# Shaping a minibinder for a winged helix-turn-helix regulator

The target is a bacterial transcriptional regulator of the winged helix-turn-helix family, and the sequence here may be just one domain of it.

Target sequence: MADDCSLTLPCDSVVGVWIRLLRAQRCTLVSVERALKGAGFPPLEWYDVLLELERAGPLRPRDLQARLLLAQSNLSRLLDRMESAGAIQRNNCKDDARGQLVCVSTKGTAVRKRMWPVYANAIQQEIGVKLSPAQAERLADLLDRLSGCAPPHD

Starting minibinder, 68 residues: GFSKEQLRAMMEIIEPKMRKVQEAISDLEDYLAENGGSDEAAKAIESLDPLFFSLFAQYRKLQRRLNQ

A model of the two together, with the target as the first chain:
């Protein structure tokens, strides 16, 4: 059954892509999280939230969730933790039209900016030193063909 | 030069220092928020920020050597 890729069962190369995609995502994410934690920062999911609020301004949690890079099973719980730490605010956002808006605090912006060099270095170590720029561009193009759910904005 | 084990040990010494500096900055940021500002706390953050990035620069240098 080292089979034709065009039939009912995937061939070994297609299965191999699937397995490597899962493994690569897991390993790279573990390394990035380790780097952030090692430098005293909160996990990457905080960076995701803080950056989107920094870019978009105040958002309802539903609209924020649609923008996040990392899937969130319980965004409300994450936002509670971030608010308790002073990284975001819910009750003092501009343009709050009776809905609950979330916005980044001054502390949240500062933490997000301080996290980036550590996060960027981790990306460089996991991808940048292993692939040439041409290889990284080629891989990104191939992954775009698989995802189909490109980010909703820049 | 240093061995790979020595480089790892040096990185393990730097990591808790980076964490302590980041925690101190975070504590000062909390103090500023609770007290409506403070020139002393703001100046302390300004001095700690470059210390954090100096430690991180040392960490990156060791990491680069380790991966060679």
């Amino acid at each position: 059954m080292a089979d034709d890729c065009s039939l009912t069962l995937p061939c070994d190369s297609v299965v191999g892509v699937w397995i490597r995609l899962l493994r690569a995502q897991r390993c790279t994410l573990v390394s990035v999280e380790r780097a952030l934690k090692g430098a005293g920062f909160p996990p990457l999911e905080w960076y995701d939230v803080l950056l989107e609020l920094e870019r978009a301004g105040p958002l309802r949690p539903r609209d924020l969730q649609a923008r996040l890079l990392l899937a969130q099973s319980n965004l409300s719980r994450l936002l509670d933790r971030m608010e308790s730490a002073g990284a975001i605010q819910r009750n003092n956002c501009k343009d709050d039209a009776r809905g609950q808006l979330v916005c980044v605090s001054t502390k949240g912006t500062a933490v997000r900016k301080r996290m980036w060099p550590v996060y960027a270095n981790a990306i460089q170590q996991e991808i940048g030193v292993k692939l040439s720029p041409a290889q990284a561009e080629r891989l990104a193009d191939l992954l775009d063909r698989l995802s189909g759910c490109a980010p909703p904005h820049d | 030069g240093f061995s790979k084990e020595q480089l790892r040990a040096m990185m393990e010494i730097i990591e808790p220092k980076m964490r302590k500096v980041q925690e101190a900055i975070s504590d000062l940021e909390d103090y500023l928020a609770e007290n409506g500002g403070s020139d002393e706390a703001a100046k302390a953050i300004e001095s700690l920020d470059p210390l954090f990035f100096s430690l991180f620069a040392q960490y990156r240098k060791l990491q680069r050597r380790l991966n060679q």

The site has two main parts. In one, the target's helical Gly38 and Ala39 lead into a loop holding Gly40 and Phe41. The other is a helical surface that runs from positively charged Lys107 and Arg114, past nonpolar Pro117 and Val118, to polar Asn121 and Gln125. The binder lays two helices across this site.

Every structure and binding outcome below is computed, and nothing has been measured. Each variant is built on and compared with the best design so far, called the template. Mutations always refer to the binder.

Variant 1. I25L, D30E and R60S binding outlook: likely neutral. Leu25 rests on the target's Arg114 as isoleucine did, and Glu30 keeps the salt bridge to the target's Lys107. Ser60 hardly reaches the target's Asn121, which arginine lay against, and the binder's Ser26 loses its hydrogen bond to Lys107. These shifts may be minor or may cancel out. The starting design remains the template.

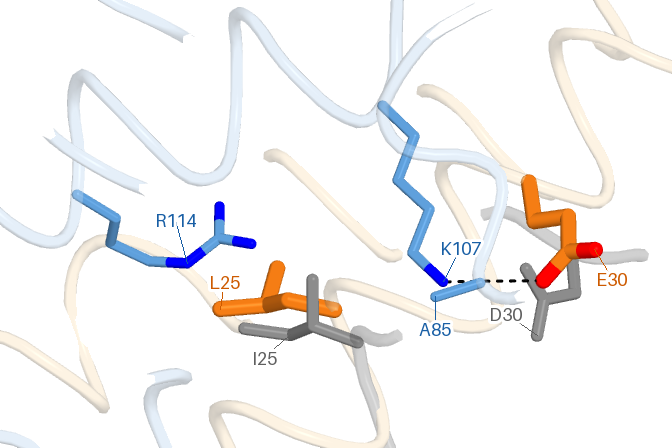
D30E and I25L near the target's Lys107 and Arg114, with old side chains in gray, new ones in orange and target residues in blue. Dashes in these pictures mark polar contacts in a single prediction; the text follows the consensus of the predictions, so the two can differ.

Variant 2. So here's the deal with Q22M, F56L and R60M: together they are predicted to bind far worse. No reliable complex emerges, so only the old contacts can guide us. Methionine cannot replace Gln22's hydrogen bond to the target's Arg114, and leucine offers less surface than Phe56 spreads over the target's Pro117, Val118 and Asn121. Either could matter, as could the change at 60.

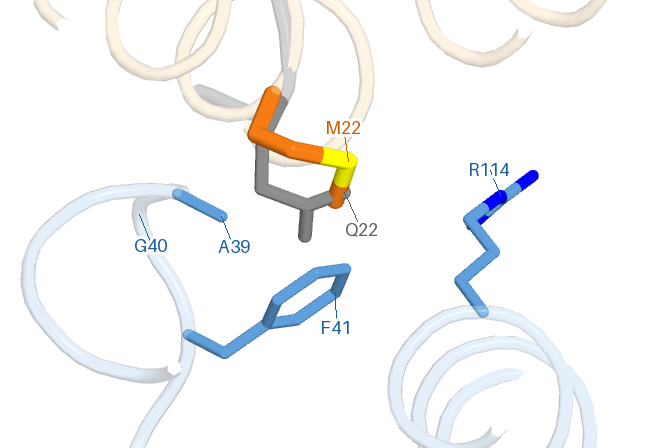
Q22M beside the target's Gly40, Phe41 and Arg114.

Variant 3. The S26D change seems to hurt predicted binding badly. Ser26 donates or accepts a hydrogen bond at the target's Lys107, and an aspartate looks like a natural partner for that positive charge. Yet the variant has no dependable binding pose, a result the contacts don't explain.

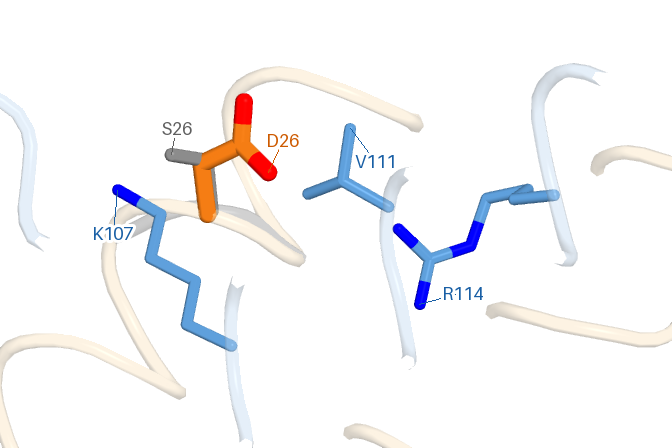
S26D overlaid on the template's pose, near the target's Lys107, Val111 and Arg114.

Variant 4. When E15Q and R60Q are introduced into the template, predicted binding improves. Gln15 sits against the target's Gly38 just as glutamate did. Gln60 keeps arginine's contact with the target's Asn121 and adds a hydrogen bond, the kind of pairing two amides make well. That bond is a plausible source of the gain, though the mutations aren't tested separately. This becomes the template.

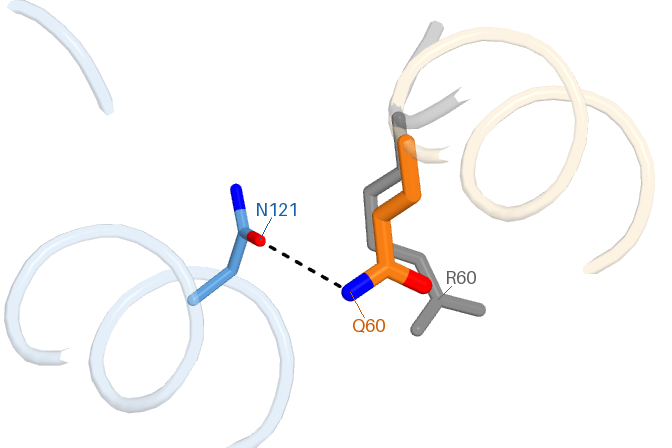
R60Q next to the target's Asn121.

Variant 5. In this binder, F52K sharply reduces predicted binding. The template's Phe52 nestles against the target's Phe41, Arg114 and Val118, and with lysine there the complex can't be modelled with confidence. A likely reason is that a flexible, positive side chain suits neither the greasy patch nor the neighboring arginine.

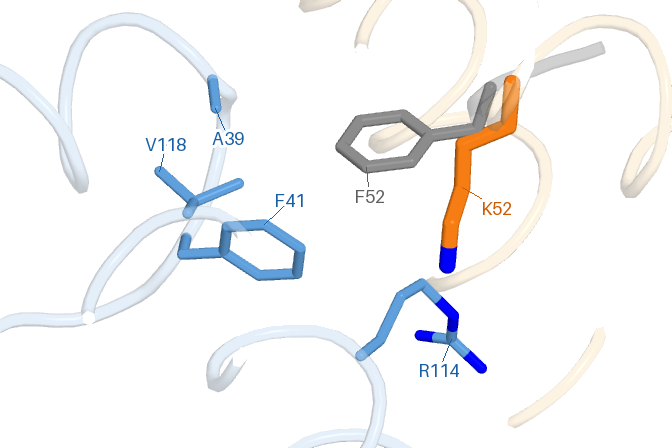
F52K placed on the template's pose, with the target's Phe41, Arg114 and Val118.

Variant 6. F56I and Q60L binding outlook: likely strongly negative. The variant finds no convincing pose. Isoleucine is smaller than Phe56 and branches near the backbone, so it may cover the target's Pro117 and Val118 poorly. Leucine, meanwhile, cannot make Gln60's hydrogen bond to the target's Asn121. Their shares of the damage are unknown.

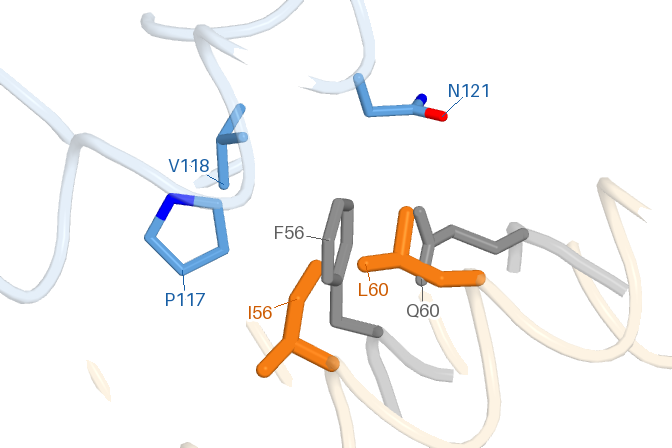
F56I and Q60L facing the target's Pro117, Val118 and Asn121.

Variant 7. Here's the deal with Q22Y, S26D and F53A: the trio is expected to bind better. Tyr22 trades glutamine's hydrogen bond to the target's Arg114 for packing against it, while still touching the target's Gly40 and Phe41. Asp26 forms a salt bridge with the target's Lys107, which serine was by now only grazing. Ala53 gives up phenylalanine's contacts with Arg114 and the target's Pro117. S26D fared badly alone in variant 3, so its effect apparently depends on its surroundings. All three mutations enter the template.

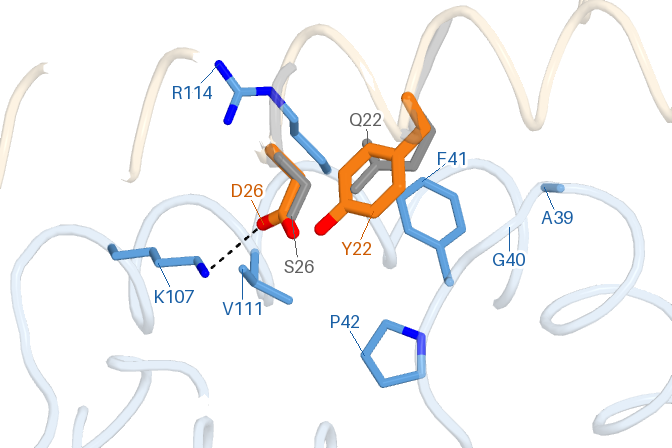
Q22Y and S26D with the target's Gly40, Phe41, Lys107 and Arg114.

Variant 8. The Y22E and E29R changes seem to do heavy damage to predicted binding, leaving no trustworthy pose. Both alter partners of the target's Arg114. Glutamate removes the ring that lay against it, and arginine turns Glu29's salt bridge into a possible clash of positive charges.

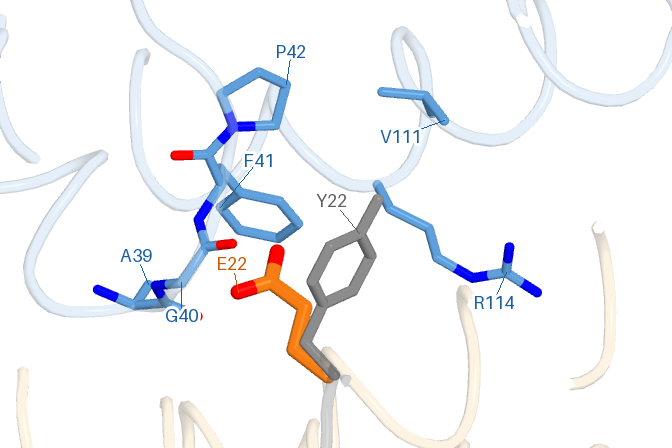
Y22E overlaid on the template's pose, near the target's Gly40, Phe41 and Arg114.

Variant 9. When Y22L, F52N and Q63N go into the template, predicted binding is greatly weakened. The complex no longer takes a clear shape. Two aromatic rings that touched the target's Phe41 disappear at once, with a small polar group replacing one. Asn63 may also be too short to keep glutamine's hold on the target's Asn121 and Gln125.

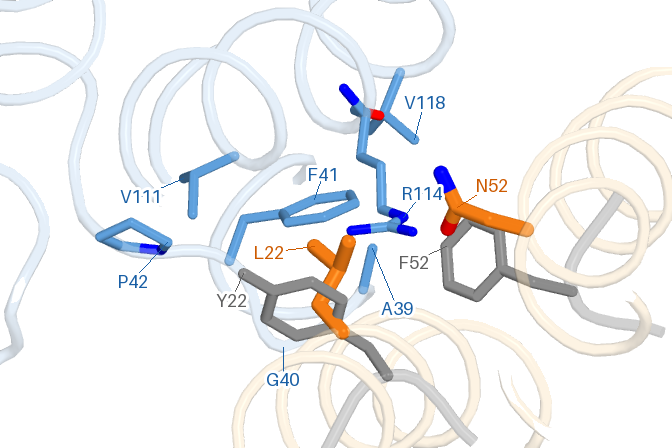
Y22L and F52N placed on the template's pose, around the target's Phe41, Arg114 and Val118.

Variant 10. In this binder, D26E and F56A cut predicted binding steeply, and no reliable pose survives. Glutamate preserves the charge that pairs with the target's Lys107, whereas alanine strips away the whole ring covering the target's Pro117, Val118 and Asn121. Position 56 is the stronger suspect, though it isn't changed alone.

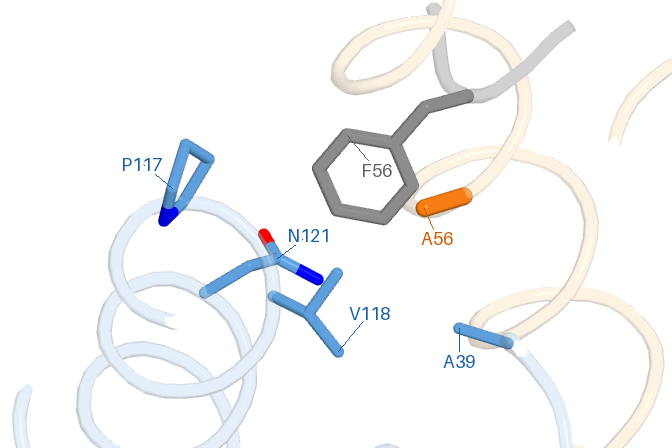
F56A opposite the target's Pro117, Val118 and Asn121.

Variant 11. D49W and F56I binding outlook: likely very negative. The modelled placement is uncertain. Tryptophan puts a bulky, uncharged ring where Asp49 made a salt bridge with the target's Arg114, and isoleucine again replaces the ring over the target's Pro117 and Val118. Leucine, isoleucine and alanine at 56 have now all appeared in steep losses, always alongside other mutations.

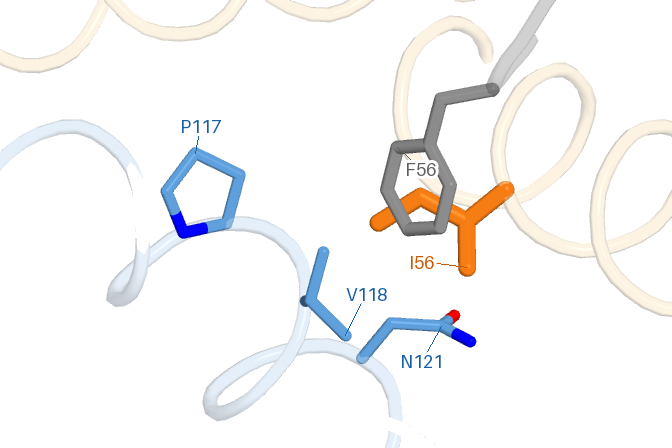
F56I near the target's Pro117, Val118 and Asn121.

Variant 12. The deal with I45F is that it's predicted to bind worse. Both the old and new side chains only brush the target's Arg114, so the added bulk earns no firm contact. Meanwhile the binder's Tyr22 stops packing against that arginine. The larger residue may disturb the arrangement around it.

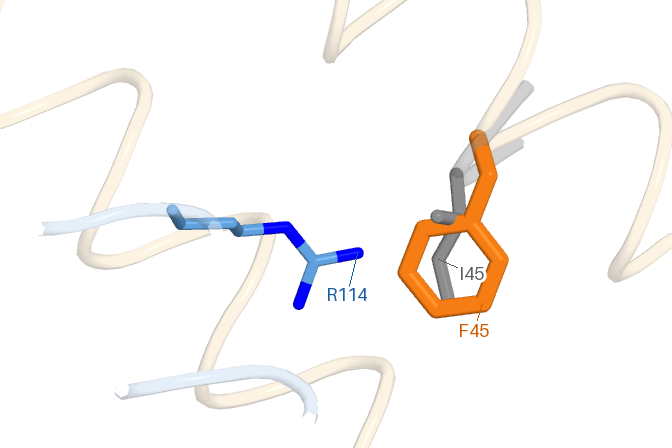
I45F beside the target's Arg114.

Variant 13. The combination of Y22D, E29K and Q63S seems to hurt predicted binding severely, with no credible pose remaining. Much as in variant 8, the target's Arg114 loses its aromatic neighbor and faces a positive residue at 29. Serine probably also falls short of the target's Asn121 and Gln125, which Gln63 reached.

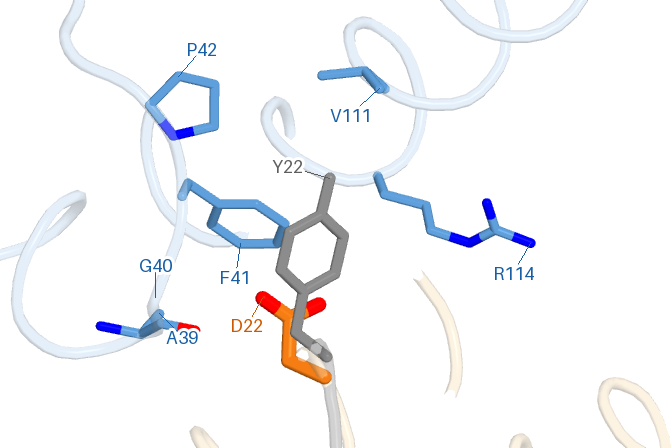
Y22D overlaid on the template's pose, with the target's Gly40, Phe41 and Arg114.

Variant 14. When Y22R, I25T and E29A are introduced, predicted binding is weakened. Arg22 still lies on the target's Gly40 and Phe41 but brings a like charge close to the target's Arg114. Thr25 scarcely meets that arginine, Ala29 drops the salt bridge to it, and the binder's Asp26 loses its bridge to the target's Lys107. The milder loss than in variants 8 and 13 could mean that removing the charge at 29 costs less than reversing it, but other positions differ too.

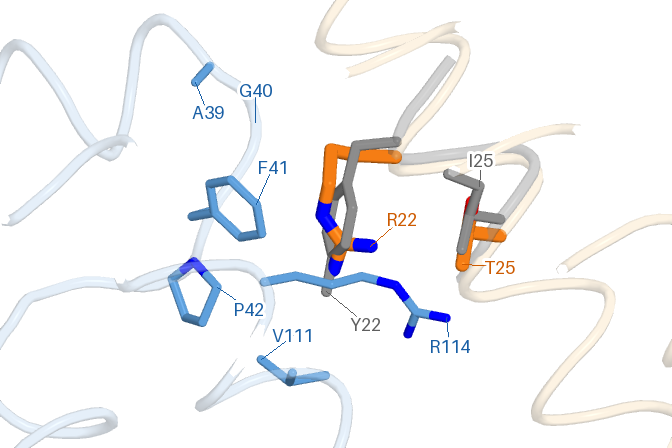
Y22R and I25T near the target's Gly40, Phe41 and Arg114.

Variant 15. In this binder, P16G boosts predicted binding. Neither residue makes lasting contact with the target, so the contacts don't account for it. Proline lacks the backbone NH that a helix uses for hydrogen bonding, and removing it may let the first helix settle better, although glycine is itself a poor helix former. Gly16 joins the template.

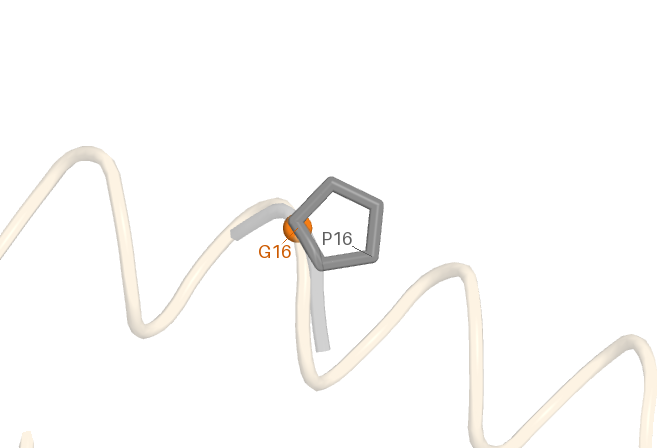
P16G, with no target residue close enough to be drawn.

Variant 16. M18I and I45K binding outlook: likely strongly negative. No well-defined complex forms in the prediction. The template's Met18 touches the target's Ala39, which the shorter, branched isoleucine may not manage. Lysine at 45 adds a positive charge near the target's Arg114 and could also upset the binder's own packing.

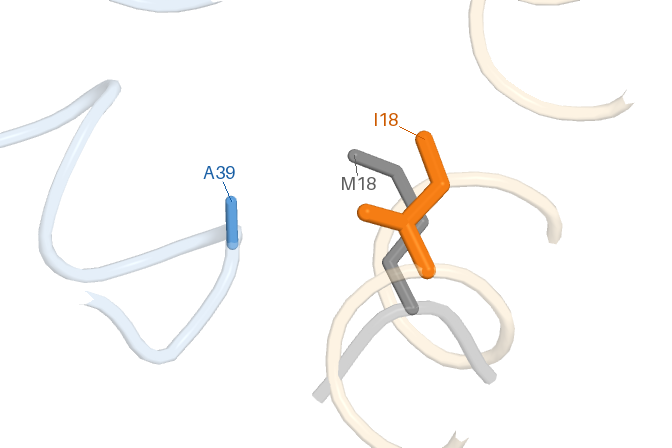
M18I next to the target's Ala39.

Variant 17. So here's the deal with R19H and D26E: the pair is expected to bind worse. His19 still touches the target's Ala39 and Gly40 but loses arginine's packing on Gly38 and its hydrogen bond to that residue's backbone. The binder's Met18 also slips off Ala39. Glu26 keeps the salt bridge to the target's Lys107, which points toward position 19 as the likelier cause.

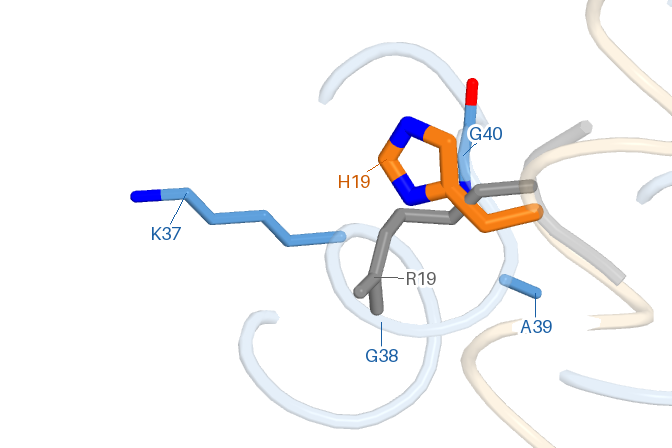
R19H alongside the target's Gly38, Ala39 and Gly40.

Variant 18. The M18R and R19Q changes seem to hurt predicted binding a great deal, and the pose becomes unreliable. A charged residue replaces the methionine on the target's Ala39. Glutamine can donate hydrogen bonds, but it is shorter than Arg19 and may not reach the backbone of the target's Gly38.

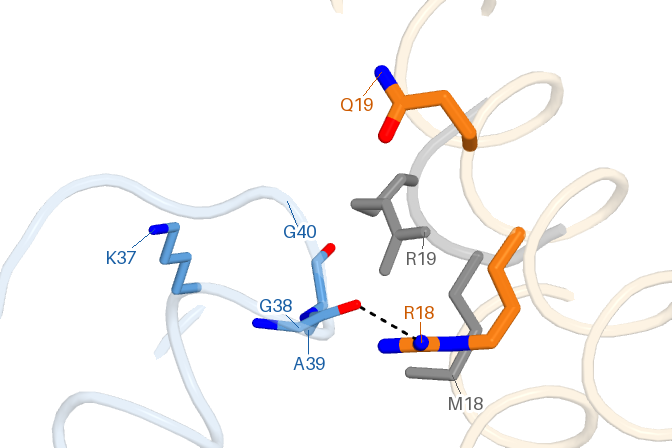
R19Q and M18R near the target's Gly38, Ala39 and Gly40.

Variant 19. When Y22Q is introduced into the template, predicted binding is weakened. This restores the starting residue, which still touches the target's Gly40 and Phe41. However, it neither packs against the target's Arg114 nor recovers its original hydrogen bond there. As a lone mutation, it shows that the predictions prefer tyrosine in this setting, probably because the ring spans both the loop and the arginine.

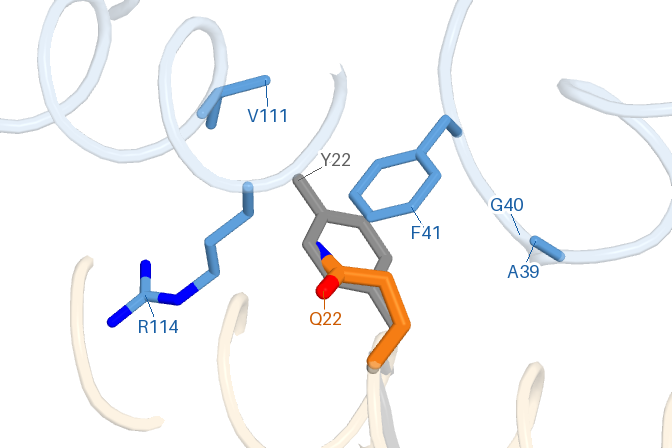
Y22Q with the target's Gly40, Phe41 and Arg114.

The best design overall is variant 15, which carries E15Q, P16G, Q22Y, S26D, F53A and R60Q. It is predicted to bind far better than the starting design, with a confidently modelled interface.

Final sequence: GFSKEQLRAMMEIIQGKMRKVYEAIDDLEDYLAENGGSDEAAKAIESLDPLFASLFAQYQKLQRRLNQ

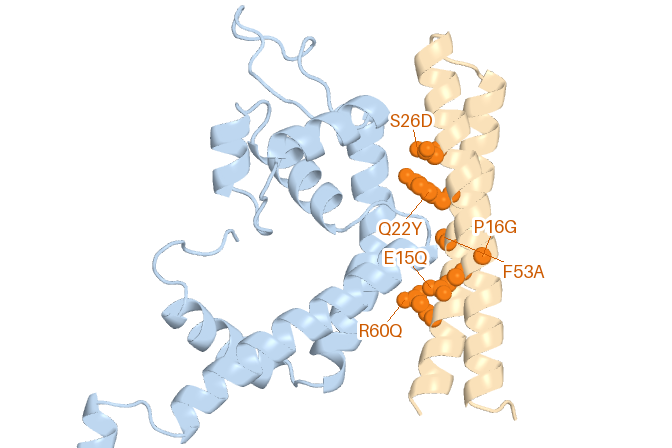
The final complex, with the target in pale blue, the binder in pale orange and side chains that differ from the start as orange spheres.

So what does this target want? The predictions favor aromatic rings at the heart of the interface. The binder's Tyr22 links the target's Gly40 and Phe41 to Arg114, its Phe52 covers Phe41 and Val118, and its Phe56 lies over Pro117, Val118 and Asn121. Single mutations support the first two, while the case for Phe56 rests on combinations. The ring at 53 can go, at least alongside Tyr22 and Asp26.

Around that core, the predictions favor acids facing the target's positive charges: the binder's Glu29 and Asp49 for Arg114, with Ile25 packed alongside, and Asp26 and Asp30 for Lys107, though Asp26 depends on context. At one end, the binder's Met18 and long, hydrogen-bonding Arg19 hold the target's Gly38 to Gly40 turn. At the other, the amides of the binder's Gln60, Gln63 and Asn67 pair with the target's Asn121 and Gln125. Glycine is preferred to proline at binder position 16.

The predictions argue against shrinking or charging the three core aromatic positions, placing positive residues near the target's Arg114, adding bulk at binder position 45 and shortening the binder's Arg19.